Engineer: The target is a cyanovirin-N domain-containing protein from Hypholoma sublateritium. Its site is a stretch of strands and neighbouring loops, with hydrophobic side chains among serines and aspartates.

Target sequence: MQLTTTFIAVFATAFAAFRGAEAQGFGVTCTNPVLSGSILTATCGNGHGGQTNSALDLNACVGLSGGNLVCQSNGDFLAHGCTGCSLIDVVISCDCPGFTFITLDECVTNDFGLLTCS

The starting design, an 86-residue minibinder: NLEEEKEEVKEKLIKLINQYLKMMEKRGADFTDESMKEKLFKVLVKMIEMVAEKKFDNKEIREELIEELEEIIKEKIEEFEKKQQQ

Analyst: The binder meets that surface with its first two helices. All structures and binding outcomes here are computed predictions, not measurements.

Engineer: Binder K54, on helix 2, hydrogen-bonds to the target's G84 backbone and forms a salt bridge with D95. What does K54Y do?

Analyst: It is predicted to be strongly deleterious, and the mutant has no reliable placement. Losing the charge pair may cost more than a ring can repay in this setting.

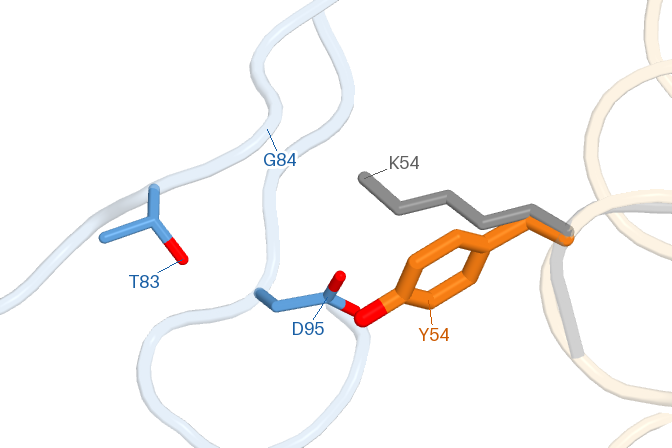
K54Y overlaid on the earlier pose, with the old side chain gray, the new one orange and target T83, G84 and D95 blue. In every panel, a dashed line is a polar contact in that particular model; a bond that most other predictions lack is treated as absent in the text.

Engineer: On helix 1, L16 rests against target V91 and F101. How about L16F?

Analyst: That comes out behind in the prediction. Its position on the target is uncertain, but phenylalanine may be too bulky for the space.

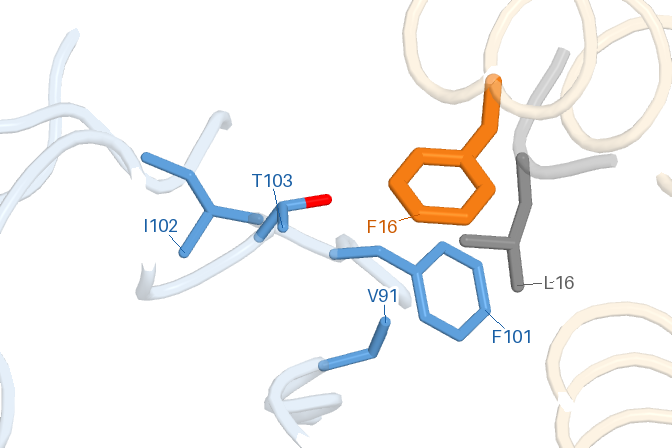
L16F beside target V91, F101, I102 and T103.

Engineer: L13P replaces a helix 1 leucine that touches target F99. What follows?

Analyst: The mutant is far less likely to bind, by the model, and no clear complex emerges. Proline probably distorts the helix while removing a hydrophobic contact.

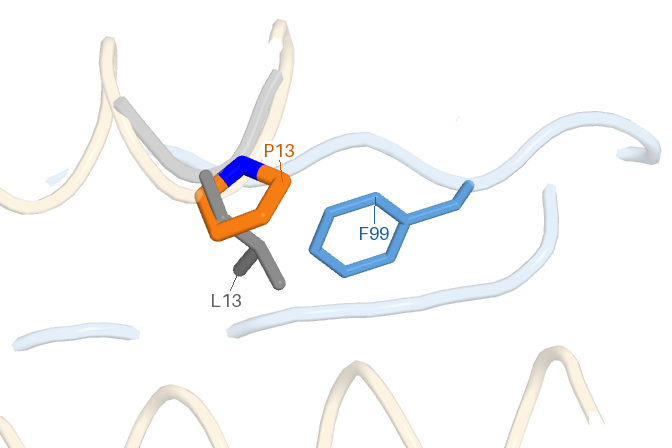
L13P overlaid on the earlier pose, near target F99.

Engineer: Y20, also on helix 1, hydrogen-bonds to target D89 and lies against it and V91. And Y20R?

Analyst: It is predicted to be very harmful, leaving no dependable pose. Arginine could in principle pair with D89, so the result suggests that nonpolar contact matters more here.

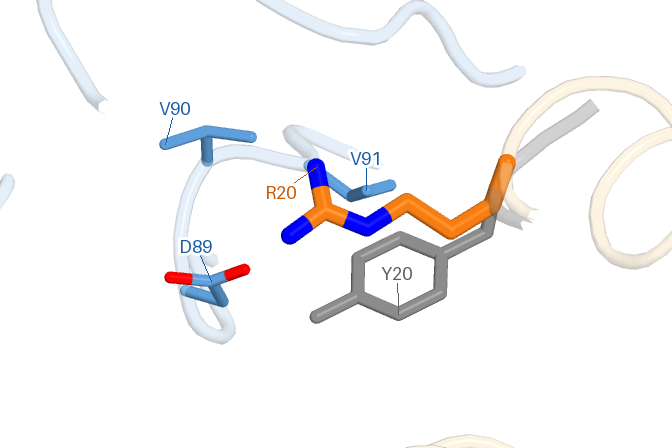
Y20R overlaid on the earlier pose, with target D89, V90 and V91.

Engineer: Consider M24K/V43E/M47H. M24 on helix 1 has no lasting target contact. On helix 2, V43 grazes target I88 and D89, while M47 leans on I88 and V91.

Analyst: This comes out far ahead in the prediction and becomes the incumbent, the design to build on. K24 forms a salt bridge with target D89, E43 only brushes I88, and H47 meets S86 and I88 while hydrogen-bonding to S93.

The binder also shifts, bringing its K15 against target F101 and its Y20 and L44 against I88. Y20 loses its D89 hydrogen bond and V91 contact, and binder M23 leaves T103. The new polar pairings plausibly help, but no single substitution can take the credit.

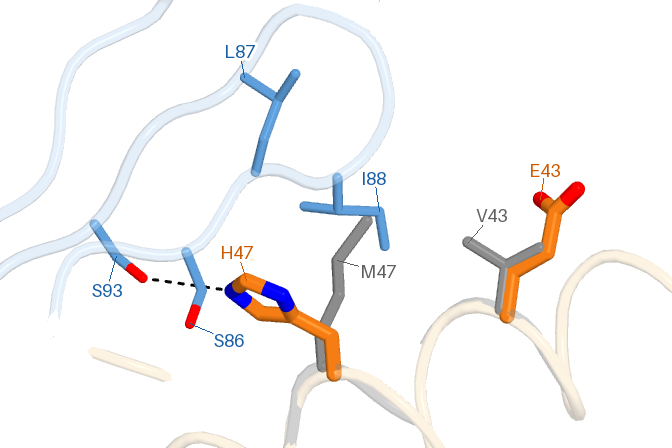
M47H and V43E, with the old binder overlaid on the new pose, near target S86, L87, I88 and S93.

Engineer: K26 on helix 1 makes no consistent contact with the target. Does K26R matter?

Analyst: It is predicted to be neutral. Arginine finds no steady partner either, which probably explains why, and K26 stays.

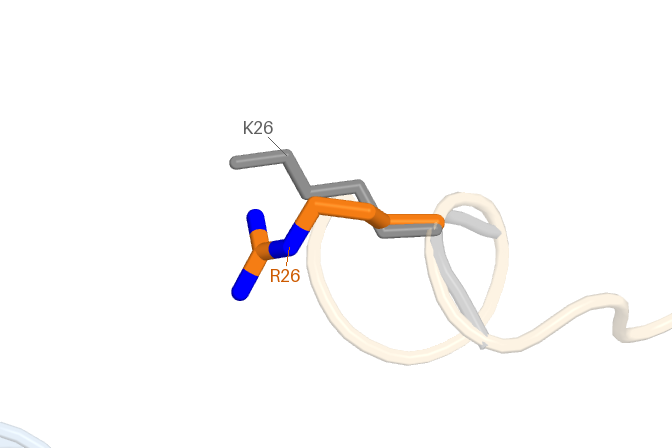
K26R, with no target residue close enough to draw.

Engineer: V51 on helix 2 sits against target F99. What about V51H?

Analyst: It is predicted to impair binding severely. Histidine still touches F99, but binder H47 loses its bond to S93, and K54 trades its G84 packing and C85 backbone bond for a G84 backbone bond. The larger, polar ring seems to unsettle its neighbours.

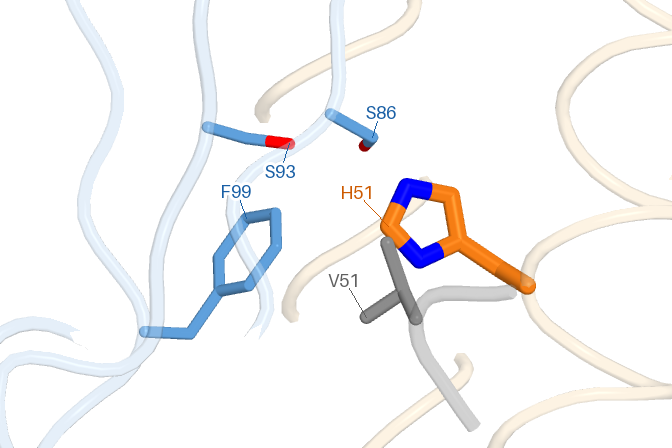
V51H with target S86, S93 and F99.

Engineer: H47D replaces the histidine that contacts target S86 and I88 and bonds to S93. How does it fare?

Analyst: It falls far behind in the prediction, without a trustworthy pose. Aspartate may be too short for those contacts, and its charge probably suits this acidic surface poorly.

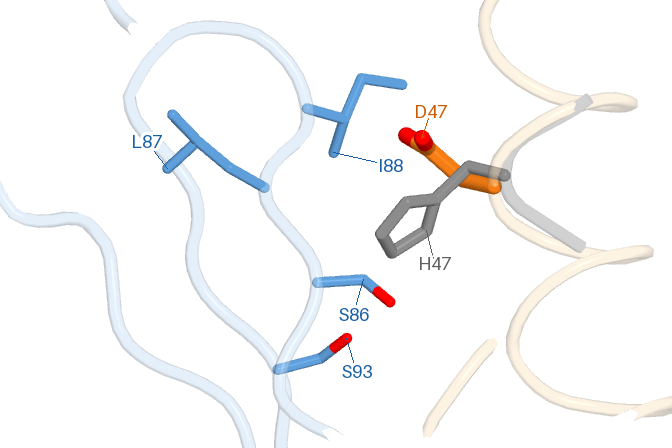
H47D overlaid on the earlier pose, with target S86, L87, I88 and S93.

Engineer: In the incumbent, K54 touches target G84 and hydrogen-bonds to S86 and the C85 backbone. What does K54Y do here?

Analyst: Here it is predicted to be beneficial, and it is carried forward. Tyrosine lies against T83, G84 and D95, hydrogen-bonding to T83 and the G84 backbone. In the shifted pose, lysine has no D95 salt bridge to lose, which may explain why the same substitution fares so differently in the starting design.

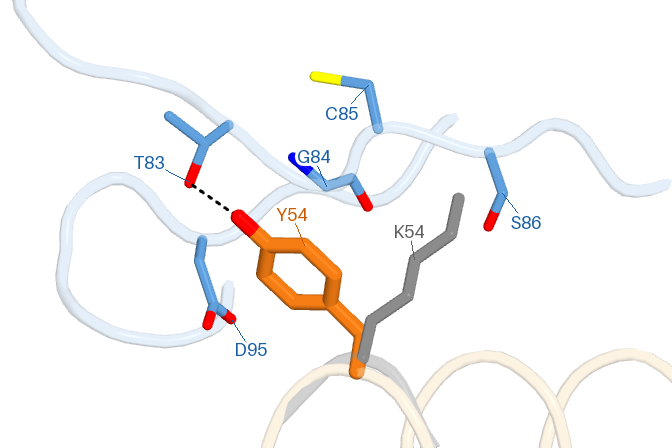
K54Y with target T83, G84, C85, S86 and D95.

Engineer: Binder Y20 now rests on target I88 and D89. How does Y20R do in this background?

Analyst: Again it is predicted to be strongly deleterious, with no settled placement. A charged group is probably hard to accommodate beside I88.

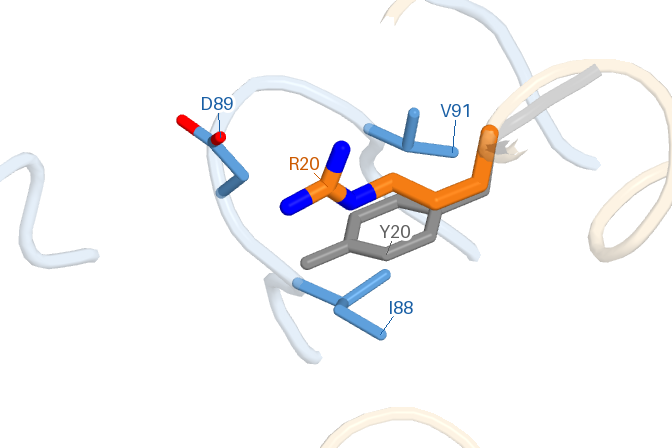
Y20R overlaid on the earlier pose, near target I88, D89 and V91.

Engineer: And Y20S, replacing that same contact with I88 and D89?

Analyst: By the model, this mutant is much less likely to bind. Its pose is unresolved, but serine presumably offers too little nonpolar surface.

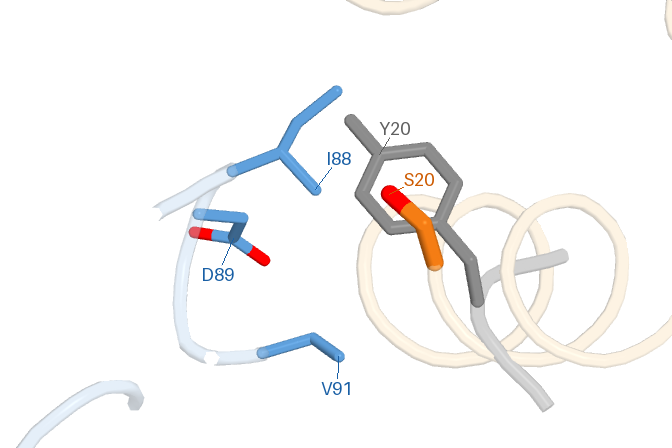
Y20S beside target I88, D89 and V91.

Engineer: What about Y20V, again removing the ring from I88 and D89?

Analyst: It is predicted to improve binding and joins the incumbent. Valine nestles against target I88 and V91. Binder M23 moves from D89 to T103 and D105, H47 gains a hydrogen bond to S86, and R27 loses its salt bridge with D105. A compact hydrophobic side chain apparently fits this patch better than tyrosine, while arginine and serine have unsuitable chemistry.

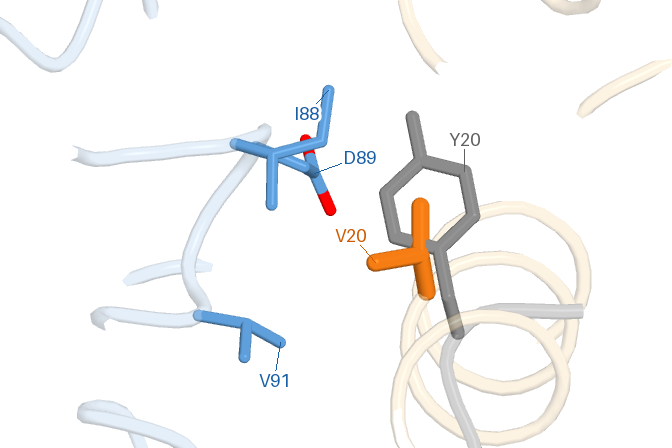
Y20V beside target I88, D89 and V91.

Engineer: Take Q19H/E43F/H47W. Q19 on helix 1 hydrogen-bonds to target T103, E43 skims I88, and H47 bonds to S86 and S93 while touching I88.

Analyst: Together they are predicted to be very harmful, and no credible complex forms. Tryptophan may crowd the serines and break those bonds, though the three effects cannot be separated.

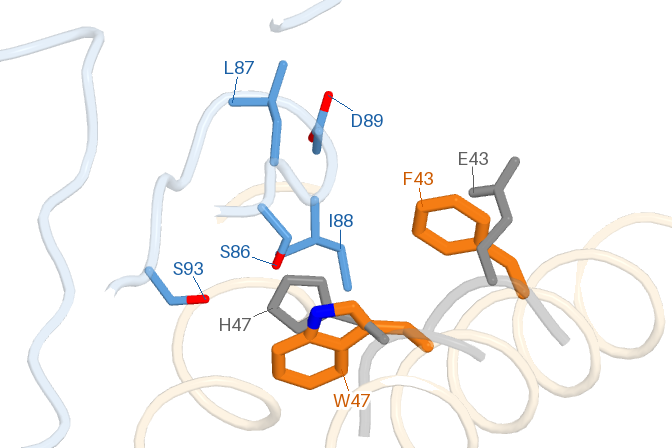
H47W and E43F with target S86, L87, I88, D89 and S93.

Engineer: Binder R27, on helix 1, touches target G27 and V28, bonds to the G27 backbone and now pairs with D89. What happens with R27H?

Analyst: The mutant comes out behind in the prediction. Histidine touches G27, V28 and V90 and hydrogen-bonds to D105, while binder Q19 gains contact with F101. These probably fail to replace the salt bridge and backbone bond.

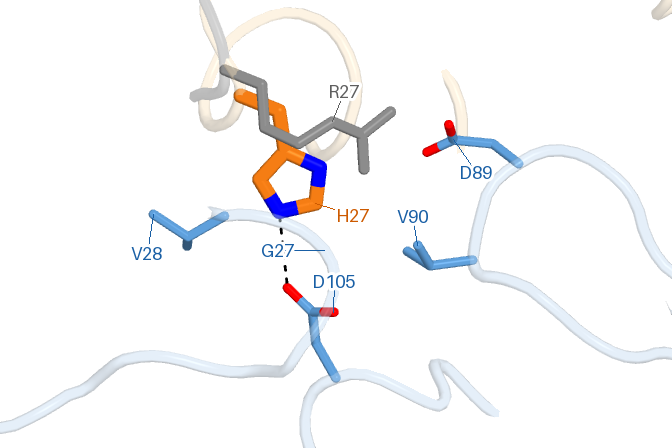
R27H with target G27, V28, D89, V90 and D105.

Engineer: And R27K, starting from those same arginine contacts?

Analyst: It is predicted to be harmless but no gain, so R27 stays. Lysine keeps the G27 contact and D89 salt bridge without the backbone bond. Binder K26 reaches V28 and E43 settles against I88, while M23 leaves T103. Set beside histidine, this suggests that a long, positive side chain is what counts.

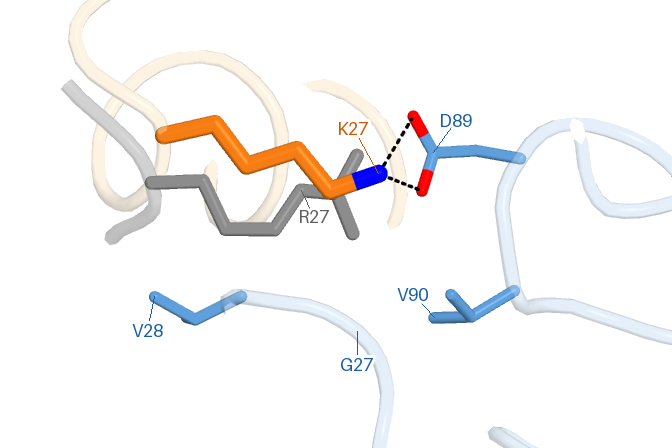
R27K with target G27, V28, D89 and V90.

Engineer: Q19L replaces the glutamine that hydrogen-bonds to target T103. What is the outcome?

Analyst: It comes out level in the prediction and is not kept. Leucine contacts V91, F101 and T103, and binder H47 picks up L87. The added packing may offset the lost bond.

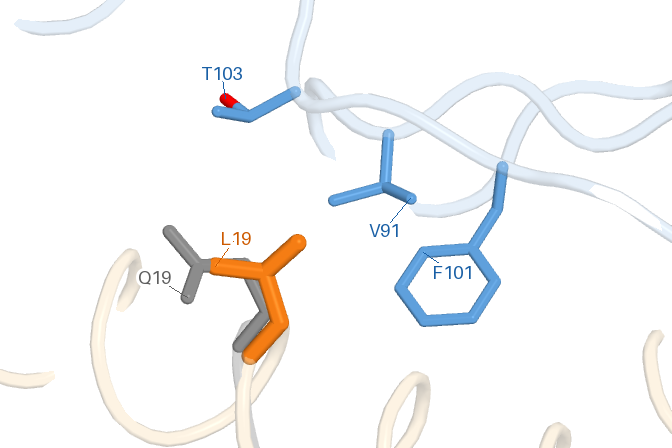
Q19L with target V91, F101 and T103.

Engineer: K12 on helix 1 lies along target F99 and bonds to its backbone. What about K12Q?

Analyst: Predicted binding is about unchanged, and K12 remains. Glutamine still touches F99 but lacks the hydrogen bond, so that bond appears to contribute little.

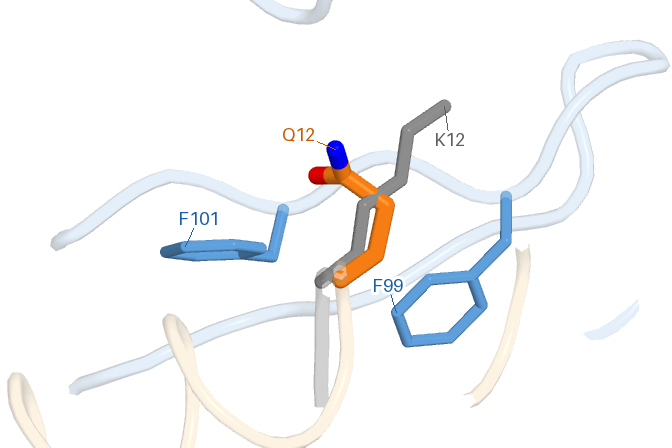
K12Q near target F99 and F101.

Engineer: How does H47Q fare, given histidine's bonds to target S86 and S93 and its contact with S86 and I88?

Analyst: It is predicted to be deleterious. Glutamine keeps both hydrogen bonds and the I88 contact, but not the packing against S86. Binder K12 loses its F99 bond, L16 leaves V91 and R27 leaves V28, although Q19 gains F101 and R27 gains D89 packing and a C30 backbone bond. Histidine's shape may help seat the whole binder.

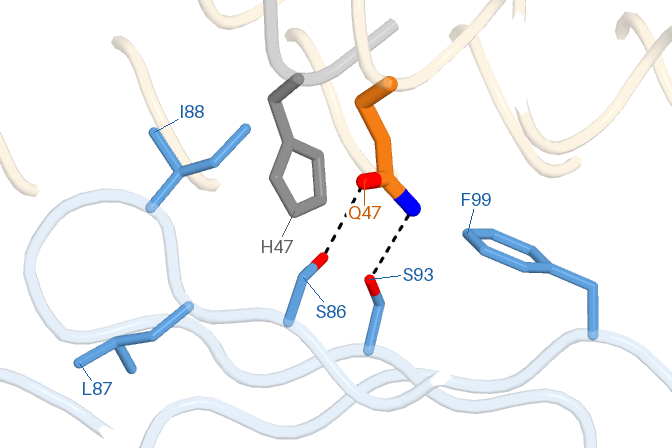
H47Q with target S86, L87, I88, S93 and F99.

Engineer: L16I changes the leucine lying against target V91 and F101. What does that do?

Analyst: It is predicted to be neutral, so the incumbent stands. Isoleucine keeps both contacts and adds F99. Binder V9 reaches F99, K12 reaches F101 and V20 moves from V91 to D89, while M23 loses packing against T103 and K24 against D89. An aliphatic side chain of the same size seems to fit where phenylalanine does not.

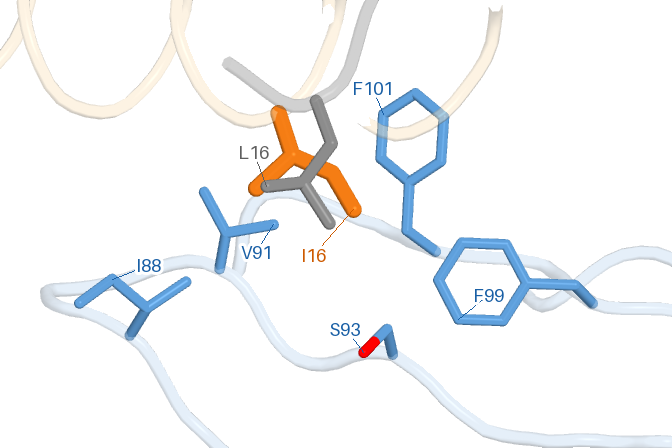
L16I with target I88, V91, S93, F99 and F101.

Engineer: Which design is best overall?

Analyst: The one carrying Y20V/M24K/V43E/M47H/K54Y. It comes out far ahead of the start in the prediction, with a confidently modelled interface.

Final sequence: NLEEEKEEVKEKLIKLINQVLKMKEKRGADFTDESMKEKLFKELVKHIEMVAEYKFDNKEIREELIEELEEIIKEKIEEFEKKQQQ

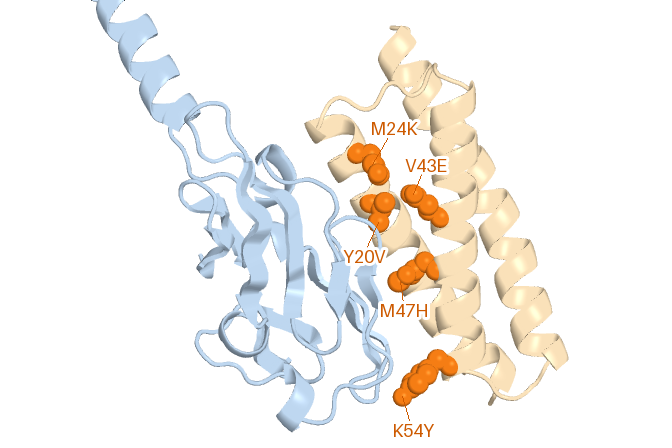
The final complex, with the target pale blue, the binder pale orange and side chains that differ from the start as orange spheres.

Engineer: What does this target want from a binder?

Analyst: The predictions favor aliphatic side chains at binder positions 13, 16, 20 and 51, covering target I88, V91, F99 and F101, with valine the best tried at 20. Around that core, they favor histidine at 47 facing S86 and S93, and arginine or lysine at 27 near D89. Binder K24 also pairs with D89, though its contribution is not isolated. Tyrosine at 54 suits the T83 and G84 loop, but only in the shifted pose. Positions 12, 19 and 26 tolerate the single substitutions tried.

The predictions argue against proline at 13, phenylalanine at 16, arginine or serine at 20, histidine at 27 or 51, and aspartate or glutamine at 47.